What must a protein surface offer to hold on to a helical patch that is greasy along one line and charged on both sides of it? That is the problem posed by this site on a putative phosphoglycerate mutase from Bacillales. Its helices present L117, L124 and M131 beside the small, more polar T121 and S125. Around them stand acids (E118, E128, D129, E132, and E157 in a loop) and bases (R81, R120, R174). A binder has to cover the nonpolar strip while giving each nearby charge a suitable partner.

The target reads: MRIGLIRHGRTEWNALGKIQGQTDTPLNEEGVRQAHALANRLLAEGQQWDGVVSSDLMRASETARIIASTLGIPQLPSDARLRERYFGVIEGTTEAERLAKWGANWRSADCGQESDLELRTRALSFVEDAMERYPGQNLLAVTHGSLLAQLLKGLCEELEDKPIGNMAFSIFERDDNRWRPLLHNCTLHLDQIQAESSKL

The binder is a nanobody, numbered here straight along its chain, and it starts as: QVQLVETGGGLVQPGGSLRLSCTASGFLSDLRGVTWYRQAPGKQRELVAVIFMKSGITNYTDSVRGRFTISRDNTKNMVYLQMNSLKPEDTAVYYCNVLGEDSWGQGTQVTVSS

Structure prediction before any mutation:
Amino acid sequence: MRIGLIRHGRTEWNALGKIQGQTDTPLNEEGVRQAHALANRLLAEGQQWDGVVSSDLMRASETARIIASTLGIPQLPSDARLRERYFGVIEGTTEAERLAKWGANWRSADCGQESDLELRTRALSFVEDAMERYPGQNLLAVTHGSLLAQLLKGLCEELEDKPIGNMAFSIFERDDNRWRPLLHNCTLHLDQIQAESSKL
Amino acid sequence: QVQLVETGGGLVQPGGSLRLSCTASGFLSDLRGVTWYRQAPGKQRELVAVIFMKSGITNYTDSVRGRFTISRDNTKNMVYLQMNSLKPEDTAVYYCNVLGEDSWGQGTQVTVSS
């Protein structure tokens, strides 16, 4: 079994530096173009993907819809375990606003947000279920930045903990009760969009 | 609904060890997973360890990784939390629970003090 892991395309709140959490924000126009860029890469590479699952938040489900439609594969039922970290009262805030209201230690404030292990646990619970429900199938999963960072740690502790950009693509293969990374945090499909934009 | 009961807490010196036990009213093999939480005075309950019952995969919060070990014994229908190299900051009431459930027993007190 292979799992391809994808952070959703760009939103206006990404562009503005606002924490989204479980606030349901849509893709922006750039985010739609990014989703098509990855979908076209996947089509050209010709690896067999059997379905796309996503978080039920619209920025993830819209990204998944574009990928599923382009590849001609099923969009599977969404899974709430793939949702972003719940951030509580800081959702919709910029860092400047957080610093102004809570100071430099705002990350330590108890805002009711999910812990890293809570995030990792529900993400791994999704993966365990997927192995049982879709044995021998290759799945794409569209999720969010904080959740994906924790899931990568849960699948392979040795991976470098780098920021995960919009539409970053990772692939893991199940081998002898271990997850083996085949691709980590790849954004090569976005280089063409960036090059085309720079010609304007 | 499976009921879980915690035992094995106590007073221990820094650097000491304790083993907590989680006893189930139903079969552990039927569960998706078992969690250990802790709650220190004046703090929220914190997830510290998880075991997935089918795969045997375990995960830990960073503050206990390498010191705590969650394990299972299906023949005795038990889950354990082995706590080594205990620190004063590990002082809490410890709870076991079914993964994904929000139902809590009385817990077991662990106190680490010199």

Every structure here is modelled, and every verdict on binding is a computed judgement of how good the modelled interface looks, not a laboratory measurement.

In the starting design, the binder's V50, F52 and L99 cover the helices, L47 lies against L117 and E118, and N59 hydrogen-bonds to R120. Its charged residues pair up too: R32 with D129, K54 with E132, and R65 with E157. This is the first incumbent. Each mutant below changes the incumbent of the moment, so try to answer before reading on.

Consider V50->E, in CDR2. The valine rests against the target's T121. What happens to predicted binding if we go with this substitution?

It gets much weaker. The model no longer settles on a dependable placement, so there are no new contacts to read. A likely reason is that a charged side chain is a poor replacement for a small nonpolar one where V50 sits. The incumbent stays.

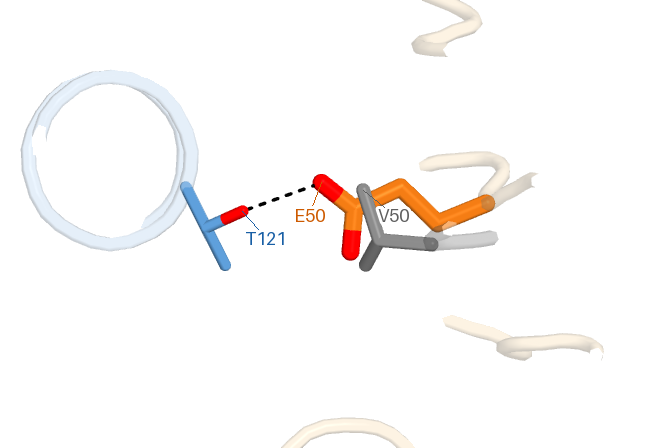
Close-up of V50->E, with the old side chain in gray, the new one in orange and the target's T121 in blue. Throughout, dashed lines are the polar contacts of just the one model drawn; some don't hold up in repeat predictions, and the text doesn't count them.

Now pair L28->I in CDR1 with K54->H in CDR2. L28 has no steady contact with the target, while K54 forms a salt bridge with E132. Is complex formation with the target favoured or disfavoured by the pair?

Favoured, the model predicts. Yet H54 makes only light contact with E128 and E132, and I28 touches nothing steadily. The salt bridge is gone, so the contacts don't explain the gain, and neither substitution can claim it alone. Both are carried forward.

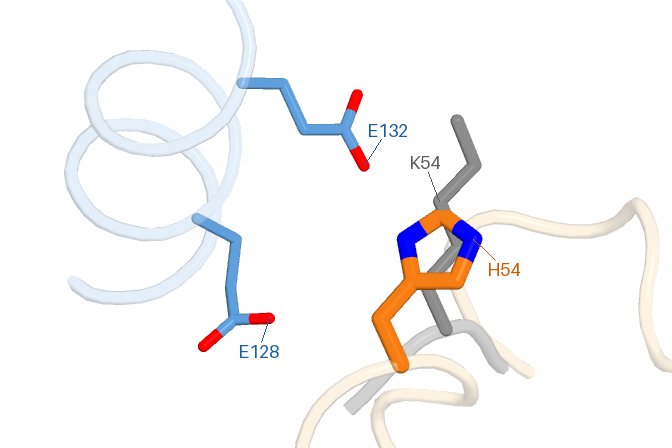
Close-up of K54->H, with the target's E128 and E132.

Turn to F52->Q, in CDR2. The phenylalanine lies over L124, S125 and E128 of the target. What is the expected affinity change for this variant?

A large decrease. No trustworthy arrangement of the complex emerges. Glutamine is polar and lacks the aromatic ring, which probably suits a site beside L124 badly. F52 remains in the incumbent.

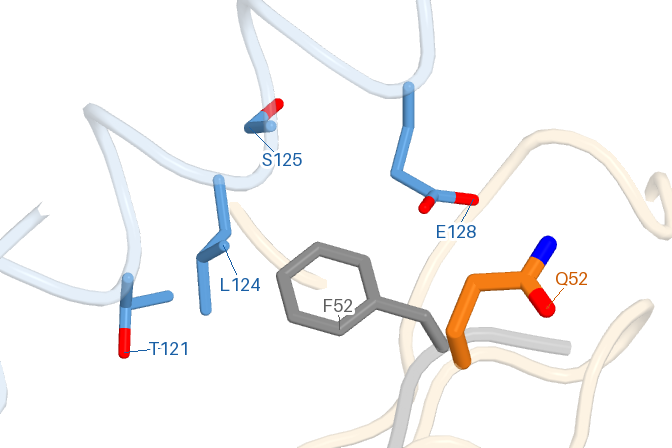
F52->Q laid onto the earlier design's pose, with the target's T121, L124, S125 and E128.

Next is N59->Q, also in CDR2. The asparagine hydrogen-bonds to the target's R120 and lies against it. Is this variant predicted to bind the target worse?

No, better. Q59 keeps the hydrogen bond to R120 and also reaches L124, while the backbone of the neighbouring Y60 gains a hydrogen bond to R120. The longer side chain plausibly accounts for the added reach. Q59 joins the incumbent.

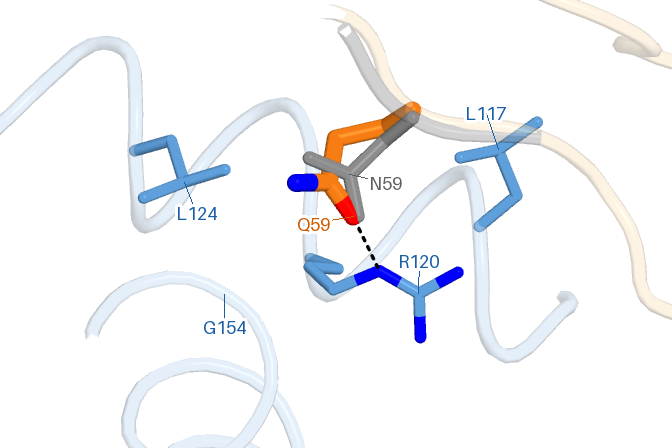
Close-up of N59->Q, with the target's L117, R120, L124 and G154.

Three substitutions come together: R32->H, F52->I and H54->K. R32 pairs with D129 of the target but sits near the like-charged R81. F52 covers T121, L124, S125 and E128, and H54 lightly meets E128 and E132. What happens to predicted binding if we go with all three?

It becomes much weaker, and the modelled complex is too uncertain to supply new contacts. Losing the aromatic ring at 52 may contribute, but this mutant cannot separate that from the other two changes. None is kept.

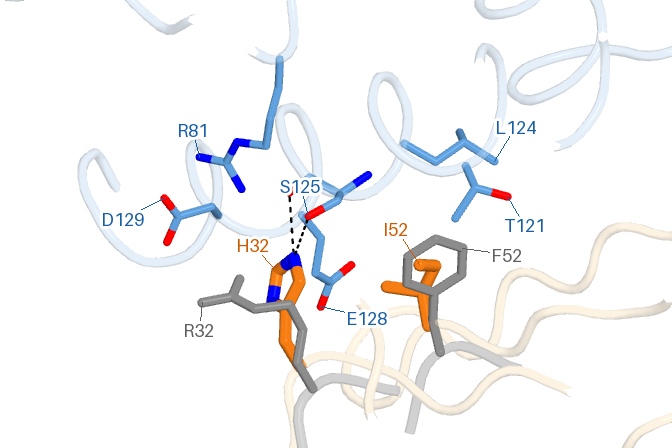
Close-up of F52->I and R32->H, with the target's R81, T121, L124, S125, E128 and D129.

What if the aromatic group at 52 is made larger, with F52->W? The phenylalanine still lies against T121, L124, S125 and E128. Is complex formation favoured or disfavoured by this substitution?

Strongly disfavoured, by the model's reckoning. Again no reliable pose appears. Tryptophan is aromatic and nonpolar, so those qualities alone are evidently not enough in the model; its extra bulk may be what fails to fit. The incumbent keeps F52.

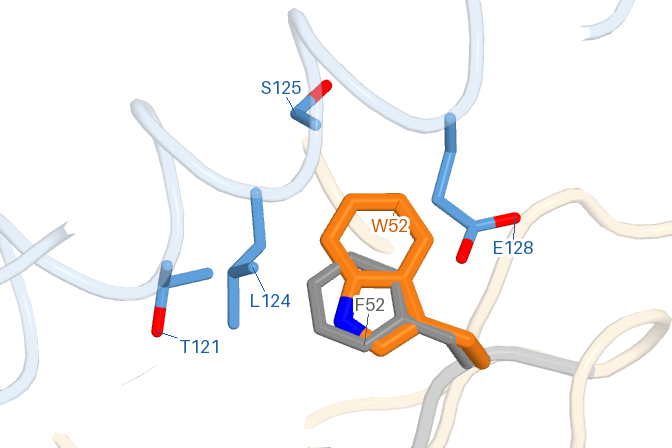
Close-up of F52->W, with the target's T121, L124, S125 and E128.

Another trio is R32->K in CDR1, H54->L in CDR2 and L99->I in CDR3. R32 has its salt bridge to D129 and its like-charged neighbour R81, H54 lightly meets E128 and E132, and L99 has only slight contact with T121 and S125. What is the expected affinity change?

An increase. K32 keeps the salt bridge to D129 and now also lies against S125 and E128. L54 covers M131 and parts of E128 and E132, and its backbone hydrogen-bonds to E128. I99 has only a slight contact with S125. Elsewhere, S55 and I57 gain contacts with M131 and L124 respectively, while Y60 loses its backbone hydrogen bond to R120. Leucine's nonpolar match to M131 is a plausible help, but the gain belongs to the trio. All three enter the incumbent.

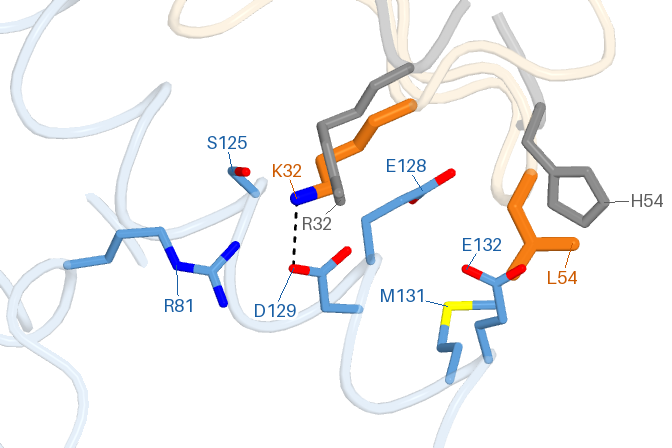
Close-up of R32->K and H54->L, with the target's R81, S125, E128, D129, M131 and E132.

Now try K32->G with Q59->I. K32 pairs with D129 and lies along S125 and E128; Q59 hydrogen-bonds to R120 and touches L124. Is this double variant predicted to bind worse?

Yes, worse. G32 retains only a slight contact with E128. I59 lies against R120, T121 and L124 but cannot make the side-chain hydrogen bond, and L47 loses its contact with E118. Losing both polar partnerships is a reasonable explanation, though their shares are unknown. Neither change is kept.

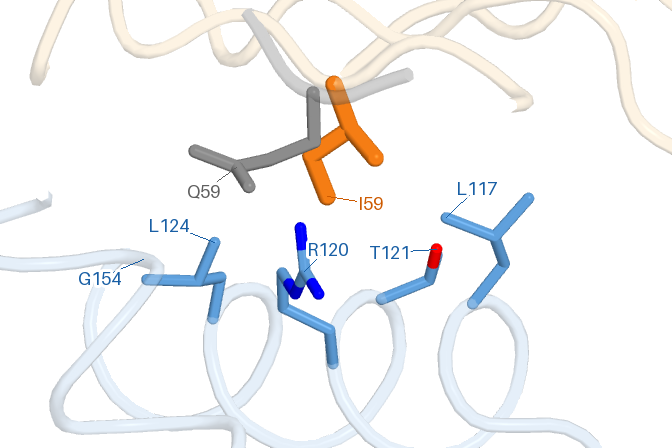
Close-up of Q59->I, with the target's L117, R120, T121, L124 and G154.

Consider a small replacement, F52->T. The incumbent's F52 covers T121, L124, S125 and E128. What happens to predicted binding with this substitution?

It gets weaker. T52 holds only E128. I99 picks up T121, but K32 loses its contact with E128, and L54 loses those with E128 and E132. Threonine is probably too small to cover what phenylalanine covers. F52 stays.

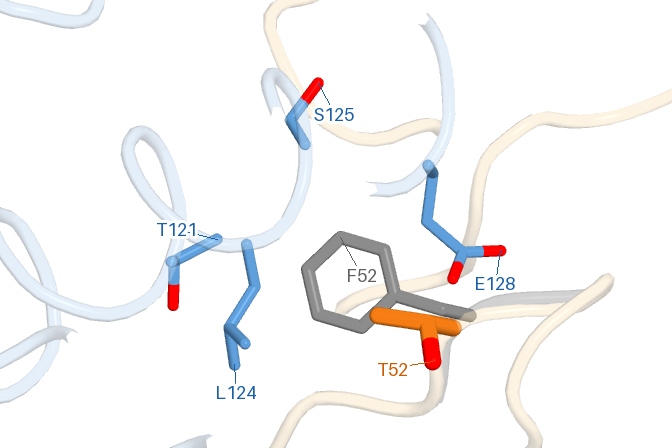
Close-up of F52->T, with the target's T121, L124, S125 and E128.

Two aliphatic swaps follow, V50->I and L54->I. V50 touches T121; L54 lies against E128, M131 and E132, with a backbone hydrogen bond to E128. Is complex formation favoured or disfavoured?

Disfavoured, the model predicts. Oddly, both isoleucines keep the contacts of the residues they replace. The visible losses are elsewhere: L47 no longer meets E118, and F52 no longer meets T121. Slight changes in shape may disturb the packing, but the contacts do not settle which swap matters. The incumbent is unchanged.

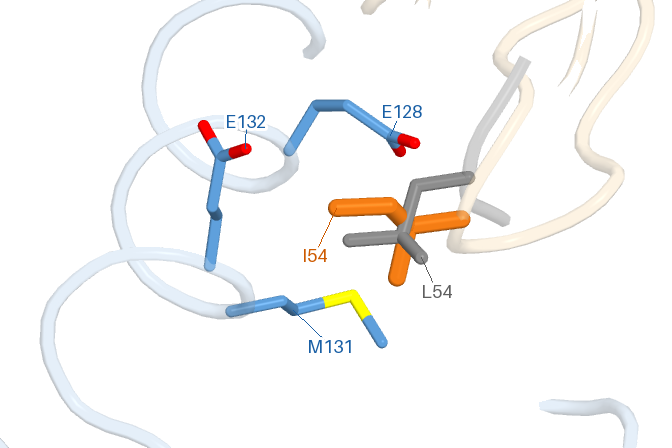
Close-up of L54->I, with the target's E128, M131 and E132.

Next come F52->E, M53->H and I57->H. F52 spans T121, L124, S125 and E128, M53 only grazes E128, and I57 lies against L124. What is the expected affinity change?

A large decrease, with no dependable pose to inspect. Glutamate at 52 would put a negative charge where the phenylalanine lies beside L124 and the acidic E128, a likely handicap. Still, the three changes came together, so the blame stays shared. The incumbent stands.

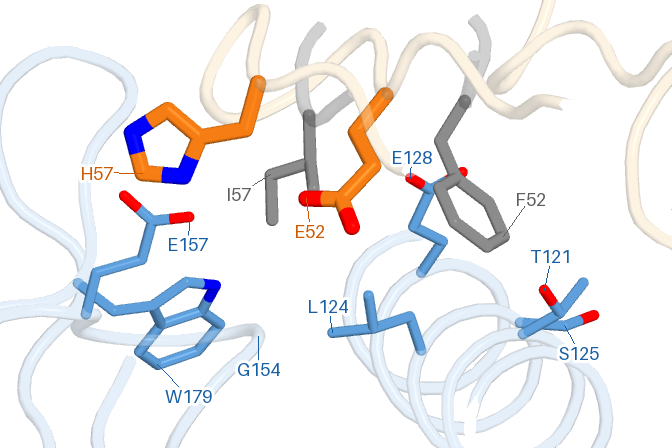
Close-up of F52->E and I57->H, with the target's T121, L124, S125, E128, G154, E157 and W179.

Pair M53->S with Q59->N, which restores the original asparagine. M53 only grazes E128, while Q59 hydrogen-bonds to R120 and touches L124. Is this variant predicted to bind worse?

No, about equally. S53 still grazes E128. N59 keeps its hydrogen bond to R120 but gives up L124, and the backbone of Y60 regains a hydrogen bond to R120. That exchange may help balance the result. With no clear gain, neither change is carried forward.

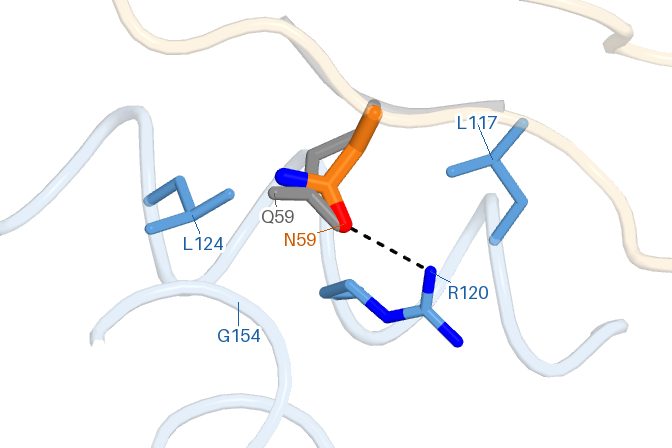
Close-up of Q59->N, with the target's L117, R120, L124 and G154.

What about a nonpolar but smaller side chain, F52->V? The phenylalanine's partners remain T121, L124, S125 and E128. What happens to predicted binding?

It weakens greatly. V52 reaches only E128. I99 gains T121, but K32 and L54 lose contact with E128, and S55 loses M131. Being nonpolar is apparently not enough; valine seems too small to replace the ring. F52 stays.

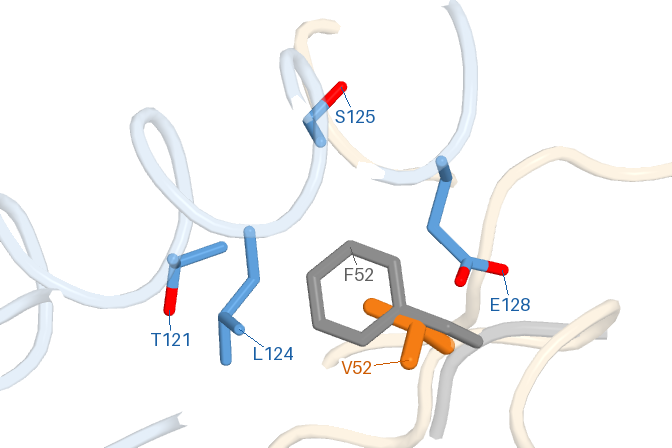
Close-up of F52->V, with the target's T121, L124, S125 and E128.

Now take Q59->N alone. Q59 hydrogen-bonds to R120 and lies against R120 and L124. Is complex formation favoured or disfavoured?

Neither; the prediction is roughly unchanged. N59 keeps R120 and loses L124, while K32 gains a hydrogen bond to S125. The amide common to both residues probably matters more here than the difference in length. The incumbent retains Q59.

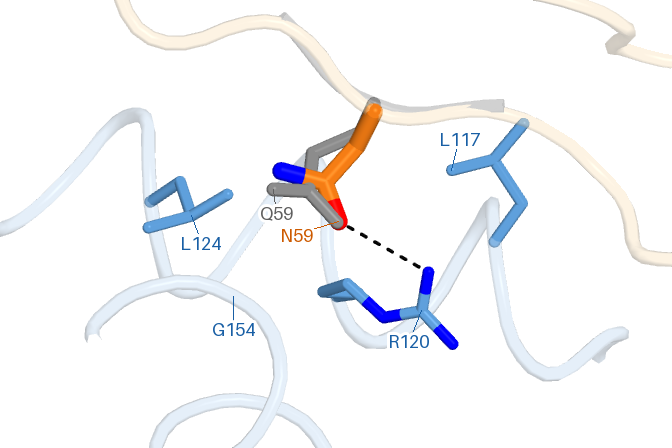
Close-up of Q59->N as a lone substitution, with the target's L117, R120, L124 and G154.

Another trio is F52->Y, L54->V and I57->D. F52 covers T121, L124, S125 and E128; L54 lies along E128, M131 and E132, with its backbone hydrogen bond to E128; I57 meets L124. What is the expected affinity change?

A large decrease. Y52 hydrogen-bonds to the backbone of T121 and still covers L124, S125 and E128. V54 keeps only E132. D57 forms a salt bridge with R174 but sits near the like-charged E128. Lost nonpolar cover at 54 and 57 may outweigh the new polar bonds, though no single change can be blamed. None is kept.

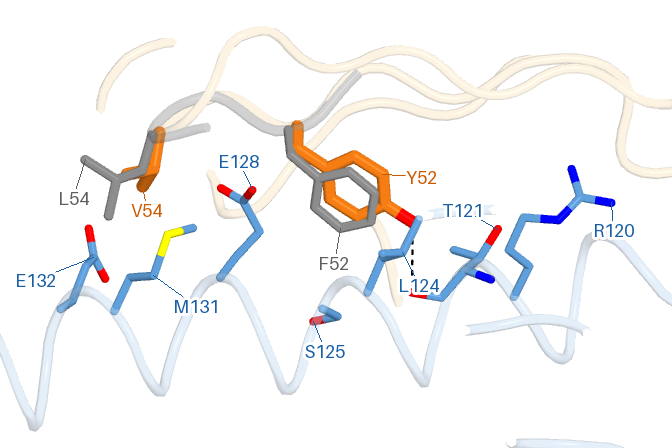
Close-up of F52->Y and L54->V, with the target's R120, T121, L124, S125, E128, M131 and E132.

Finally, consider V50->Q. The valine rests against T121. Is this variant predicted to bind worse?

Yes, worse. Q50 still touches T121 and even hydrogen-bonds to it, and K32 gains a hydrogen bond to S125. But K32 loses its contact with D129, L47 loses E118, and F52 loses T121. The larger, polar side chain probably disturbs its neighbours more than its own bond repays. V50 stays.

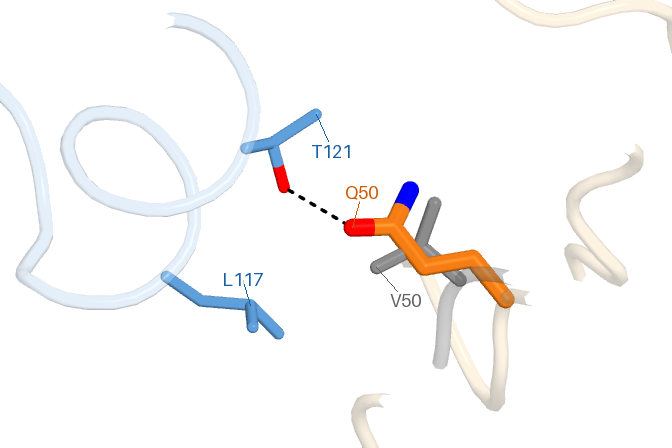
Close-up of V50->Q, with the target's L117 and T121.

The overall best is therefore the starting design with L28->I, R32->K, K54->L, N59->Q and L99->I, predicted to bind far better than the start: QVQLVETGGGLVQPGGSLRLSCTASGFISDLKGVTWYRQAPGKQRELVAVIFMLSGITQYTDSVRGRFTISRDNTKNMVYLQMNSLKPEDTAVYYCNVIGEDSWGQGTQVTVSS

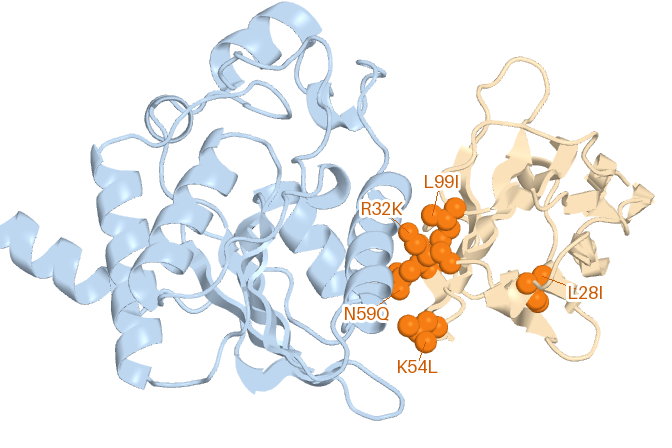
The whole final complex, with the target in pale blue, the binder in pale orange and the side chains that differ from the start as orange spheres.

So what does this target want from a binder? The predictions favor phenylalanine at 52 above all: glutamine, tryptophan, threonine and valine each fail there alone, while isoleucine, glutamate and tyrosine fail only in company. At 50 they favor a small nonpolar residue, with glutamate and glutamine both worse; isoleucine remains unresolved. At 54, leucine suits the ground between M131 and the acids, but it arrived with other changes, and its isoleucine and valine replacements were never tested alone. I57 covers L124, and polar replacements there appear only in failing groups.

At 59, an amide that can hydrogen-bond to R120 is favored. Glutamine's edge over asparagine appears in the earlier incumbent but not the later one. At 32, a positive charge facing D129 looks useful, though its removal was never isolated. L47, against L117, E118 and T121, and R65, paired with E157, complete the interface but were never varied. Position 53 seems more forgiving, at least of serine. The main things to avoid are polar or ill-sized side chains at 52, and charge or added polarity at 50.